Researcher: The target is a putative divalent cation tolerance protein from Trypanosoma.

Target sequence: MFSVCYVTTPTSEVAREISRILVSSNKAACVNIVPSVTSVYRWEGQLCEEQECLMMIKTRTELLQEVIDSVKKNHPYSTPEVVSVPISSGSEEYLKWVEENTMPTSSNNNSGCSCR

Starting antibody Fv, numbered sequentially along each chain: VH: EVQLVESGGGLVQPGGSLRLSCAASGFNLKWYAMNWVRQAPGKGLEWVGEITSVLSGSTTHYAESVKGRFTISRDDSKNSLYLQMNSLKTEDTAVYYCARLENIGFRQSNKIYTLDPWGQGTTVTVSS VL: DIVMTQTPLSLSVTPGQPASISCKSSQSLVYSNGKNGLNWVLQKPGQSPQRLIYEASKRFSGVPDRFSGSGSGTDFTLKISRVEAEDVGVYYCMQTLTPPTFGQGTKLEIK

Folding the sequences together gives this model.
């Protein structure tokens, strides 16, 4: 039903811009930006380390593909890190707020009828 | 899909001015160094200039043949690149391409650069 | 500026035969990560330039495997194992270590 999507960016400026795009288009309700993480990885046989920012994107699970596509379009990396985990539980009021502040889809409270 | 489309070419007299545009779609232009490359009739590709990414300070660099006459700028709100050409000469007659300098490495520190995409070009003719 | 020198400038090849193009740079094209900032670009007649090879030897997606690149540092080679009619055009080497510069181009024709 709800998910946190994780995205790393090279700078906070990139993270802020992507966050504004996601929130203003209602693809995400909230993005937290962790200003400094150390990314440790192997690339072409070498152990690499670099400082990045981490985005924590809260949205409905059904919007994850919209989030992924928007991140790819607006990210300076050719292969940006975009991964998600389901929210197994959360405060009921907060999760309701997330639903109310993301794009309406077939899953909202009025989706079962053309409440006309 | 990523795409670049040039426009603004035409016929102009020597000493005249012309402004070329390059509209980007499918990517955020400001994160990349953007380049102008030209090709005179029957000649090879010649780099004209660049504007670096916002993350690199949006600095401009030019080929010696155009320094002082050409100015590259970017409008982030329109996702567009511009080439202002002043004091045009007959030797500036060419097809003008815009091209994105892409880092196809895994992360910012893994620097492997290529030009992709290229636009289809816009023709500038400088003649009396 | 890094000067790129291609040889030959023109190449006439019987269909099905191999072709080889040399590119030399005025200074090393090796990045600090050990990779080469050398690209090959093809411009077919009436078209904009299109990508072929990056990192001296790696093909872009959709590029036939009859194209191969080799070399490192200052000396690079593009080979076409069996030339086809669709391969006609002008081949450029291009460095991306600094603001891009191009070789003079090699015009490939079918004889």
């Amino acid at each position: 039903m709800f998910s946190v999507c994780y995205v790393t960016t090279p700078t906070s400026e990139v993270a802020r811009e992507i966050s504004r795009i996601l929130v203003s288009s209602n693809k995400a309700a909230c993005v937290n930006i962790v200003p400094s993480v150390t990314s440790v990885y192997r690339w072409e046989g070498q152990l690499c380390e670099e400082q990045e920012c981490l985005m924590m994107i809260k949205t409905r699970t059904e919007l994850l593909q919209e989030v992924i596509d928007s991140v790819k379009k607006n990210h300076p990396y050719s292969t940006p890190e975009v991964v998600s985990v389901p929210i197994s539980s959360g405060s009921e009021e907060y999760l309701k707020w997330v639903e109310e502040n993301t794009m309406p889809t077939s899953s909202n409270n009025n989706s079962g009828c053309s409440c006309r | 899909e990523v795409q670049l489309v040039e426009s603004g070419g035409g016929l102009v007299q020597p000493g005249g001015s012309l402004r070329l545009s390059c509209a980007a779609s499918g990517f955020n232009l400001k994160w990349y160094a953007m380049n102008w490359v030209r090709q005179a009739p029957g000649k090879g590709l010649e780099w004209v200039g660049e504007i670096t990414s916002v993350l690199s300070g949006s600095t401009t660099h030019y080929a010696e043949s155009v320094k002082g006459r050409f100015t590259i700028s970017r409008d982030d709100s329109k996702n567009s690149l511009y080439l202002q050409m002043n004091s045009l000469k007959t030797e500036d007659t060419a097809v003008y391409y815009c091209a994105r300098l892409e880092n196809i490495g895994f992360r910012q520190s893994n620097k492997i650069y290529t030009l992709d995409p290229w636009g289809q070009g816009t023709t500038v003719t400088v003649s009396s | 500026d890094i000067v790129m020198t291609q040889t030959p400038l023109s190449l006439s090849v019987t269909p099905g035969q191999p072709a080889s193009i040399s590119c030399k740079s005025s200074q090393s094209l090796v990045y600090s990560n050990g990779k080469n900032g050398l690209n090959w670009v093809l411009q077919k007649p009436g078209q904009s330039p299109q990508r072929l090879i990056y990192e001296a030897s790696k093909r872009f997606s959709g590029v036939p495997d009859r194209f191969s690149g080799s070399g490192s540092g200052t000396d690079f080679t593009l080979k076409i194992s069996r030339v086809e009619a669709e391969d006609v055009g002008v081949y450029y080497c291009m460095q991306t270590l600094t603001p891009p510069t191009f070789g003079q181009g090699t015009k490939l024709e079918i004889k």

Modeller: All structures and binding changes here come from a model's predictions for each variant, not from measurements.

Researcher: What does VH Asn110Asp, in CDR-H3, do?

Modeller: It is predicted to impair binding, so Asn110 stays. The asparagine hydrogen-bonds to target Tyr41 and rests against Trp43, while aspartate keeps only the Trp43 contact. Its negative charge may be unwelcome on a surface that includes target Glu50.

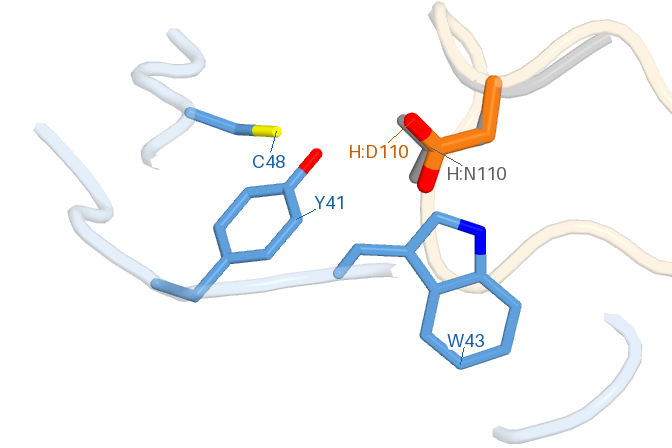
VH Asn110Asp beside target Tyr41, Trp43 and Cys48, with the old side chain gray, the new one orange and target residues blue. Here and below, any dashes link polar atoms that lie close in one sampled model; the text goes by what most predictions agree on, which may be fewer bonds.

Researcher: How about VH Glu102Arg and Phe106Leu in CDR-H3, with VL Asn33Ser in CDR-L1?

Modeller: That is a predicted gain, and the design becomes the parent sequence. VH Glu102 only grazes target Ser78, whereas Arg102 hydrogen-bonds to it, as does the backbone of VH Asn103. VH Leu106 lies against target Tyr41 and Trp43, like the phenylalanine. Neither residue at VL 33 makes steady contact. Removing an acid near an acidic target may help, but no single mutation can take the credit.

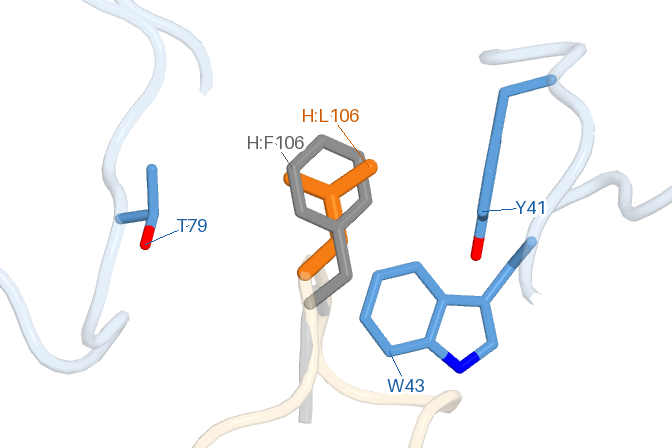
VH Phe106Leu with target Tyr41, Trp43 and Thr79.

Researcher: And VH Lys30Asn and Trp31His in CDR-H1, plus VL Ser33Gln?

Modeller: Predicted binding is sharply reduced. VH 30 loses its salt bridge to Glu17 on a target helix. VH Trp31 covers target Val14, Glu17 and Pro76 and hydrogen-bonds to the Asn74 backbone; the smaller histidine only meets Pro76 and hydrogen-bonds to Glu17. VL 33 still has no stable contact, so the VH mutations are the likelier cause.

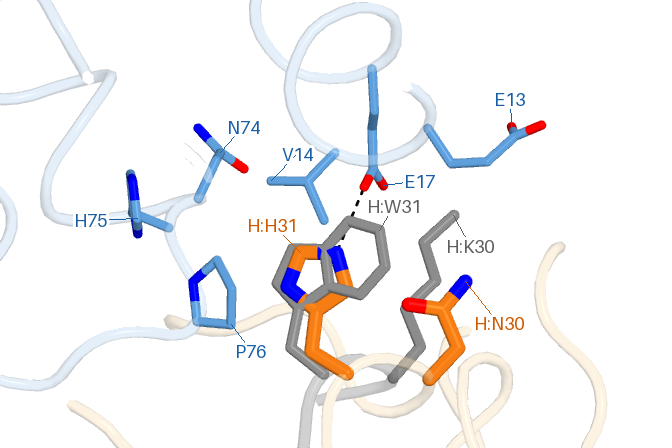
VH Trp31His and Lys30Asn with target Val14, Glu17, Asn74 and Pro76.

Researcher: What happens with VH Asn110Gly?

Modeller: It is predicted to be tolerated, and the parent sequence stands. Glycine gives up the bond to target Tyr41 and most contact with Trp43. Nearby contacts shift: VH Arg107 bonds to target Thr8, and the VH Gln108 backbone replaces VH Ser109 in bonding to target Glu50. The Tyr41 bond thus seems dispensable, which points to charge as aspartate's problem.

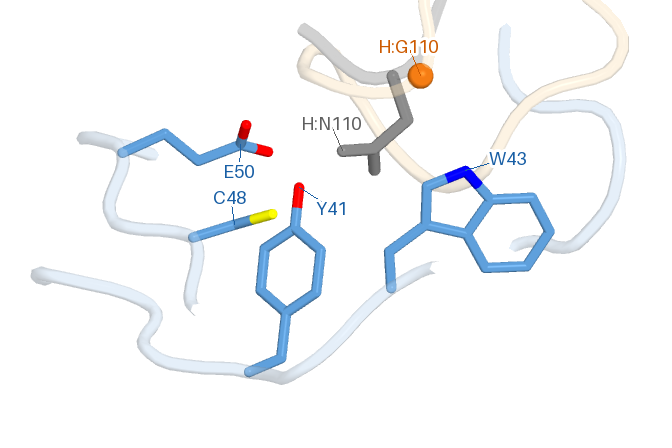
VH Asn110Gly with target Tyr41, Trp43, Cys48 and Glu50.

Researcher: What about VH Leu106Phe together with Asn110Gln?

Modeller: The pair is predicted to diminish binding. Both positions still lie against target Tyr41 and Trp43, and glutamine preserves the hydrogen bond to Tyr41. The larger side chains may fit less comfortably, but the contacts don't explain the loss.

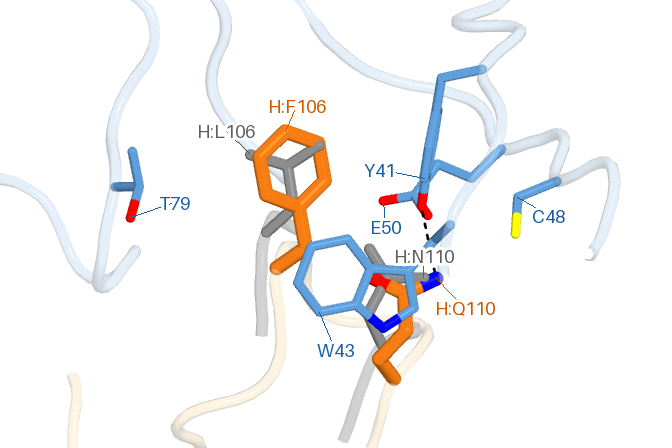
VH Asn110Gln and Leu106Phe around target Tyr41 and Trp43.

Researcher: How does VH Asn28Asp, in CDR-H1, fare?

Modeller: It gives a predicted loss. The main-chain hydrogen bond between VH Asn28 and target Lys73 disappears, and the aspartate sits close to target Glu17. Since the two side chains are nearly the same shape, charge repulsion is the probable reason.

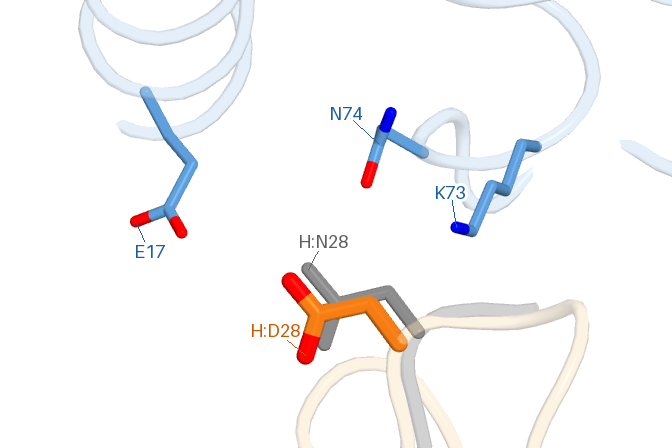
VH Asn28Asp with target Glu17, Lys73 and Asn74.

Researcher: And VH Gln108His, in CDR-H3?

Modeller: Predicted binding is essentially unchanged, so glutamine stays. It touches target Pro10, while histidine leans on target Tyr77, and the backbones of VH 108 and 109 gain hydrogen bonds to target Glu50. The two arrangements appear to be an even trade.

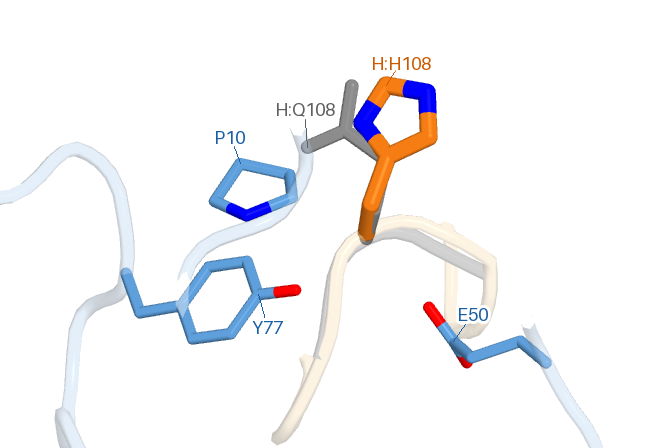
VH Gln108His with target Pro10, Glu50 and Tyr77.

Researcher: What comes of VH Tyr32Lys, Leu55Pro and Ser109Asp, one in each VH CDR?

Modeller: A large predicted loss. VH Ser109 hydrogen-bonds to target Tyr41 and Glu50, whereas aspartate presses a like charge against Glu50. Proline at VH 55 loses leucine's hydrophobic contact with target Val14. VH Lys32 still meets target Pro76, bonding to its backbone instead of that of His75. Repulsion and lost packing are both plausible causes, and this design cannot separate them.

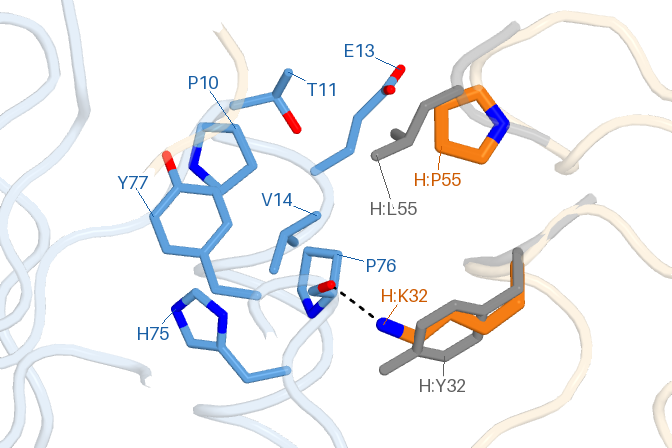
VH Tyr32Lys and Leu55Pro near target Val14, His75 and Pro76.

Researcher: How about VH Arg102Tyr with Arg107Gln, both in CDR-H3?

Modeller: They are predicted to be damaging. VH Arg107 lies among target Ser39, Tyr41, Glu50 and Tyr77 and forms salt bridges with Glu52 and Glu81. Neutral glutamine retains part of the packing but neither bridge, which probably matters. VH Tyr102 rests on target Ser78 without arginine's hydrogen bond, and backbone bonding to Ser78 moves from VH Asn103 to Ile104 and Gly105.

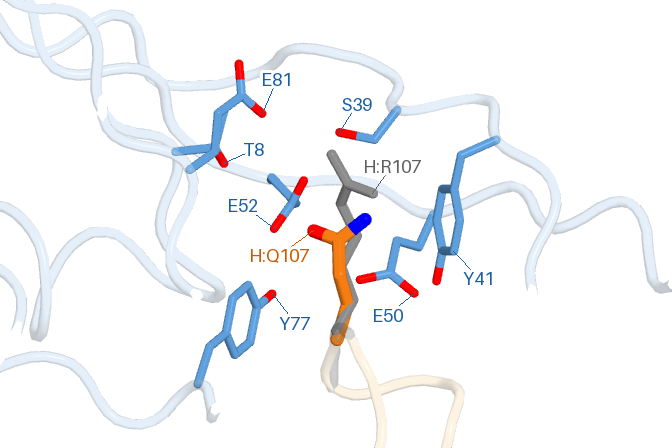
VH Arg107Gln among target Tyr41, Glu50, Glu52, Tyr77 and Glu81.

Researcher: And VH Arg107Glu with Ser109Ile?

Modeller: This design is predicted to impair binding severely. The antibody can no longer be placed reliably, so its new contacts are unknown. Presumably glutamate is repelled by target Glu52 and Glu81, arginine's former partners, while isoleucine's side chain cannot replace serine's hydrogen bonds to target Tyr41 and Glu50.

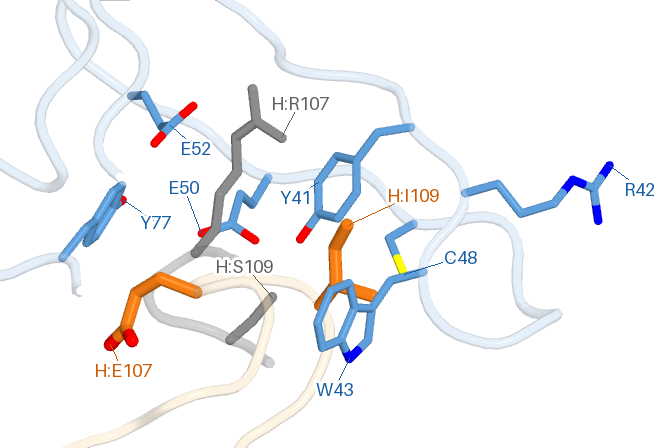
VH Arg107Glu and Ser109Ile laid onto the parent sequence's pose, near target Tyr41, Glu50, Glu52 and Tyr77.

Researcher: What does VH Arg102Thr do alone?

Modeller: Predicted binding is about the same, and arginine is retained. Threonine only brushes target Ser78, so arginine's hydrogen bond there seems to add little. The earlier gain may owe more to removing VH Glu102, or to the accompanying mutations.

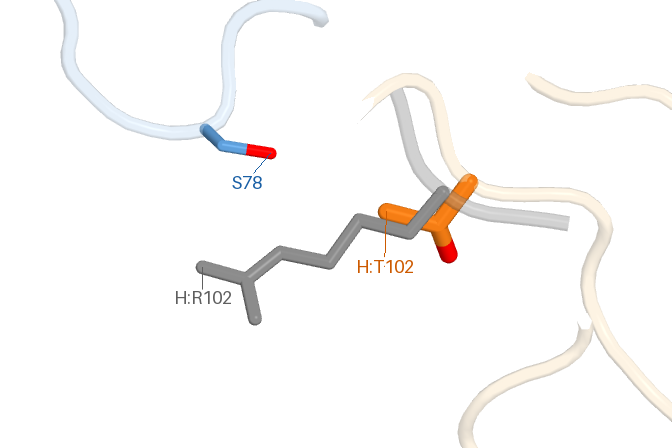
VH Arg102Thr beside target Ser78.

Researcher: What about VL Lys35Leu, in CDR-L1?

Modeller: It is predicted to boost binding and joins the parent sequence. Lysine forms a salt bridge with target Glu44. Leucine gives that up but lies against both Glu44 and Trp43, and VL Glu55 no longer sits close to the like-charged Glu44. A salt bridge must repay the cost of shedding water, so hydrophobic contact with the tryptophan ring may be worth more here.

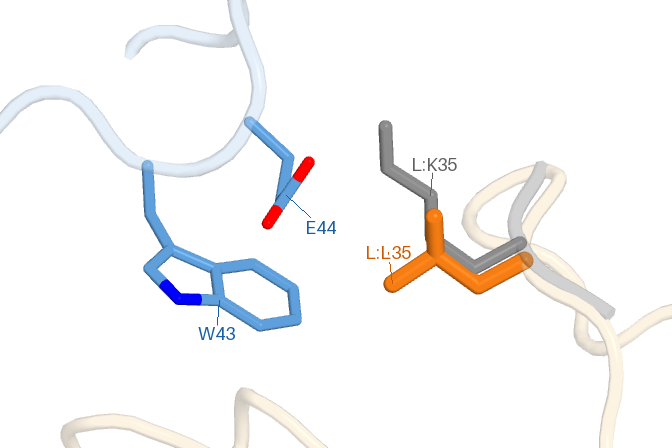
VL Lys35Leu with target Trp43 and Glu44.

Researcher: And VH Tyr32His in CDR-H1 with Ile104Leu in CDR-H3?

Modeller: The pair is predicted to be advantageous, and both are carried forward. Histidine stays against target Pro76 but loses tyrosine's bond to the His75 backbone, and either residue at VH 104 scarcely reaches target Ser78. Elsewhere, VH Asn28 gains a hydrogen bond to target Glu17 and VH Gln108 gains packing and a backbone bond with target Tyr77, while VH Lys30 and Leu106 lose some packing. The benefit may be indirect, and it can't be assigned to either mutation.

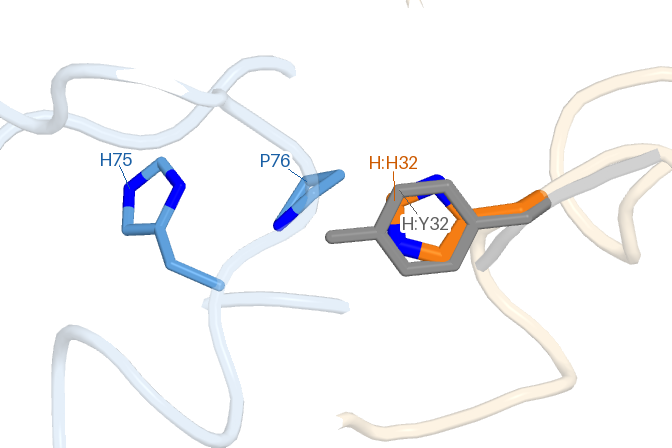
VH Tyr32His with target His75 and Pro76.

Researcher: How do VH Trp31Val, Gln108Asp and Asn110Tyr fare together?

Modeller: They are predicted to be highly damaging. VH Trp31 spans target Glu13, Val14, Glu17 and Pro76 and bonds to the Asn74 backbone, while valine merely touches Asn74. VH Asp108 loses target Pro10 and the backbone bond to Tyr77, and brings another acid to an acidic region. VH Tyr110 adds contact with target Cys48 but drops the Tyr41 bond. Losing the broad tryptophan ring is a likely contributor, though it isn't isolated.

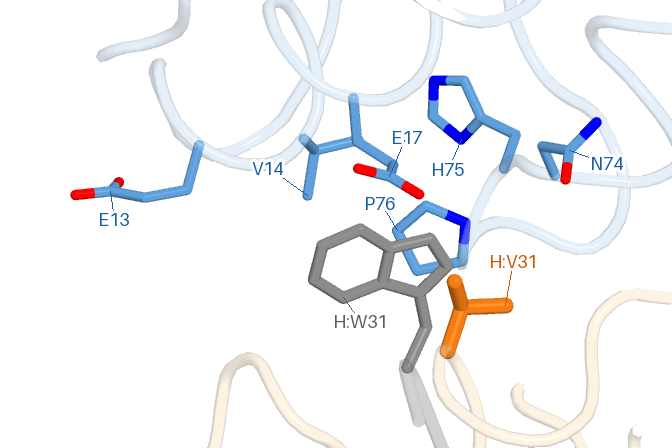
VH Trp31Val with target Glu13, Val14, Glu17, Asn74 and Pro76.

Researcher: What about VH Val54Gln in CDR-H2, with Arg102Thr and Gly105Tyr in CDR-H3?

Modeller: Predicted binding is greatly reduced. VH Tyr105 meets target Trp43 more fully than glycine does, but VH Leu106 loses target Tyr41, VH Arg107 loses target Ser39, and VH Gln108 loses its bond to target Tyr77. VH Gln54 gives up a faint contact with target Glu13. VH Thr102 again lacks the bond to target Ser78, but is tolerated alone in an earlier parent sequence. One inference is that the loop needs glycine's small size or flexibility.

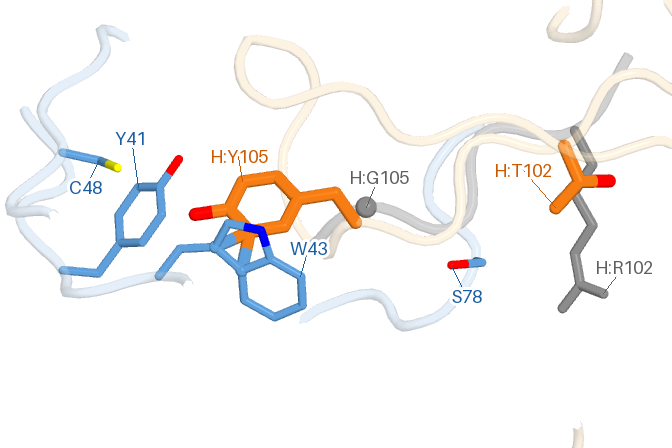
VH Gly105Tyr and Arg102Thr with target Tyr41, Trp43, Cys48 and Ser78.

Researcher: And VH Gly26Leu in CDR-H1 with Ile112Phe in CDR-H3?

Modeller: They are predicted to be tolerated, but aren't kept. VH 26 only skims target Lys73 either way, and phenylalanine sits against target Trp43 as isoleucine does. VL Ser33 gains contact with that tryptophan while VL Lys58 loses its salt bridge to target Glu44, changes that may cancel.

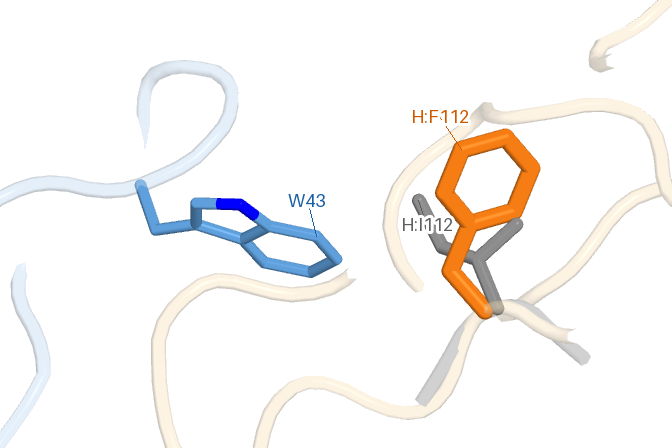
VH Ile112Phe beside target Trp43.

Researcher: What happens with VH Asn28Thr and Arg107Gln?

Modeller: The result is a predicted loss. Threonine keeps the main-chain bond to target Lys73 and hydrogen-bonds to Asn74 instead of Glu17. Glutamine again forfeits the salt bridges to target Glu52 and Glu81, and VH Ser109 loses its backbone bond to target Glu50. Both designs with VH Gln107 fall behind, which suggests that the positive charge matters.

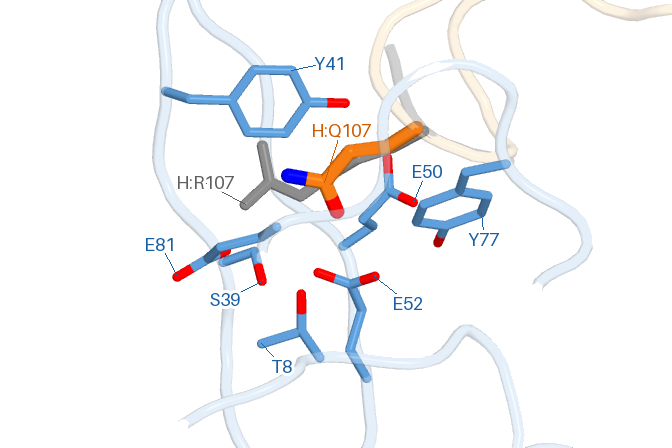
VH Arg107Gln with target Ser39, Tyr41, Glu50, Glu52 and Glu81.

Researcher: Which design is best overall?

Modeller: The one carrying VH Tyr32His, Glu102Arg, Ile104Leu and Phe106Leu, with VL Asn33Ser and Lys35Leu. Its predicted binding is greatly improved over the start, and its interface is modelled with confidence.

Final sequence: VH: EVQLVESGGGLVQPGGSLRLSCAASGFNLKWHAMNWVRQAPGKGLEWVGEITSVLSGSTTHYAESVKGRFTISRDDSKNSLYLQMNSLKTEDTAVYYCARLRNLGLRQSNKIYTLDPWGQGTTVTVSS VL: DIVMTQTPLSLSVTPGQPASISCKSSQSLVYSSGLNGLNWVLQKPGQSPQRLIYEASKRFSGVPDRFSGSGSGTDFTLKISRVEAEDVGVYYCMQTLTPPTFGQGTKLEIK

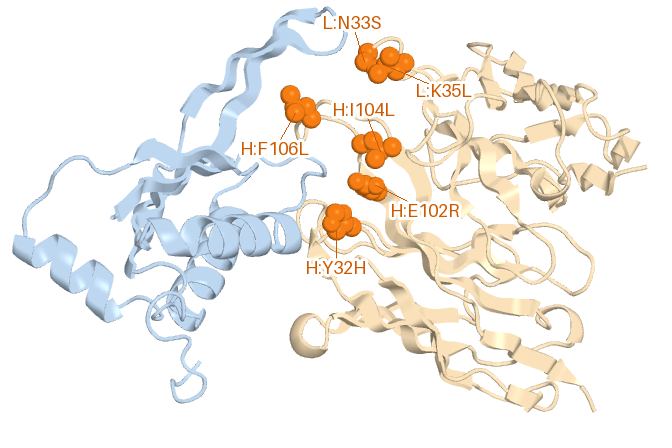
The whole final complex, with the target pale blue, the binder pale orange and side chains that differ from the start as orange spheres.

Researcher: So what does this target want from a binder?

Modeller: The predictions favor positive charge at VH 107, where arginine reaches target Glu52 and Glu81, and a small hydrogen-bond donor such as VH Ser109 beside target Glu50. At the target's helix they favor a broad aromatic at VH 31, lysine at VH 30 opposite Glu17, and leucine at VH 55 against Val14. These preferences, like that for glycine at VH 105, are inferred from combined mutations.

Around target Tyr41 and Trp43, they favor hydrophobic side chains: leucine at VH 106, isoleucine or phenylalanine at VH 112 and, most directly supported, leucine at VL 35. There is room for arginine or threonine at VH 102, glutamine or histidine at VH 108, and asparagine or glycine at VH 110.

They disfavor shrinking VH Trp31, neutralizing VH Arg107 and, most consistently, adding acids to this glutamate-rich interface. Aspartate alone at VH 28 or 110 reduces predicted binding, as does every combination that puts an acid at VH 107, 108 or 109.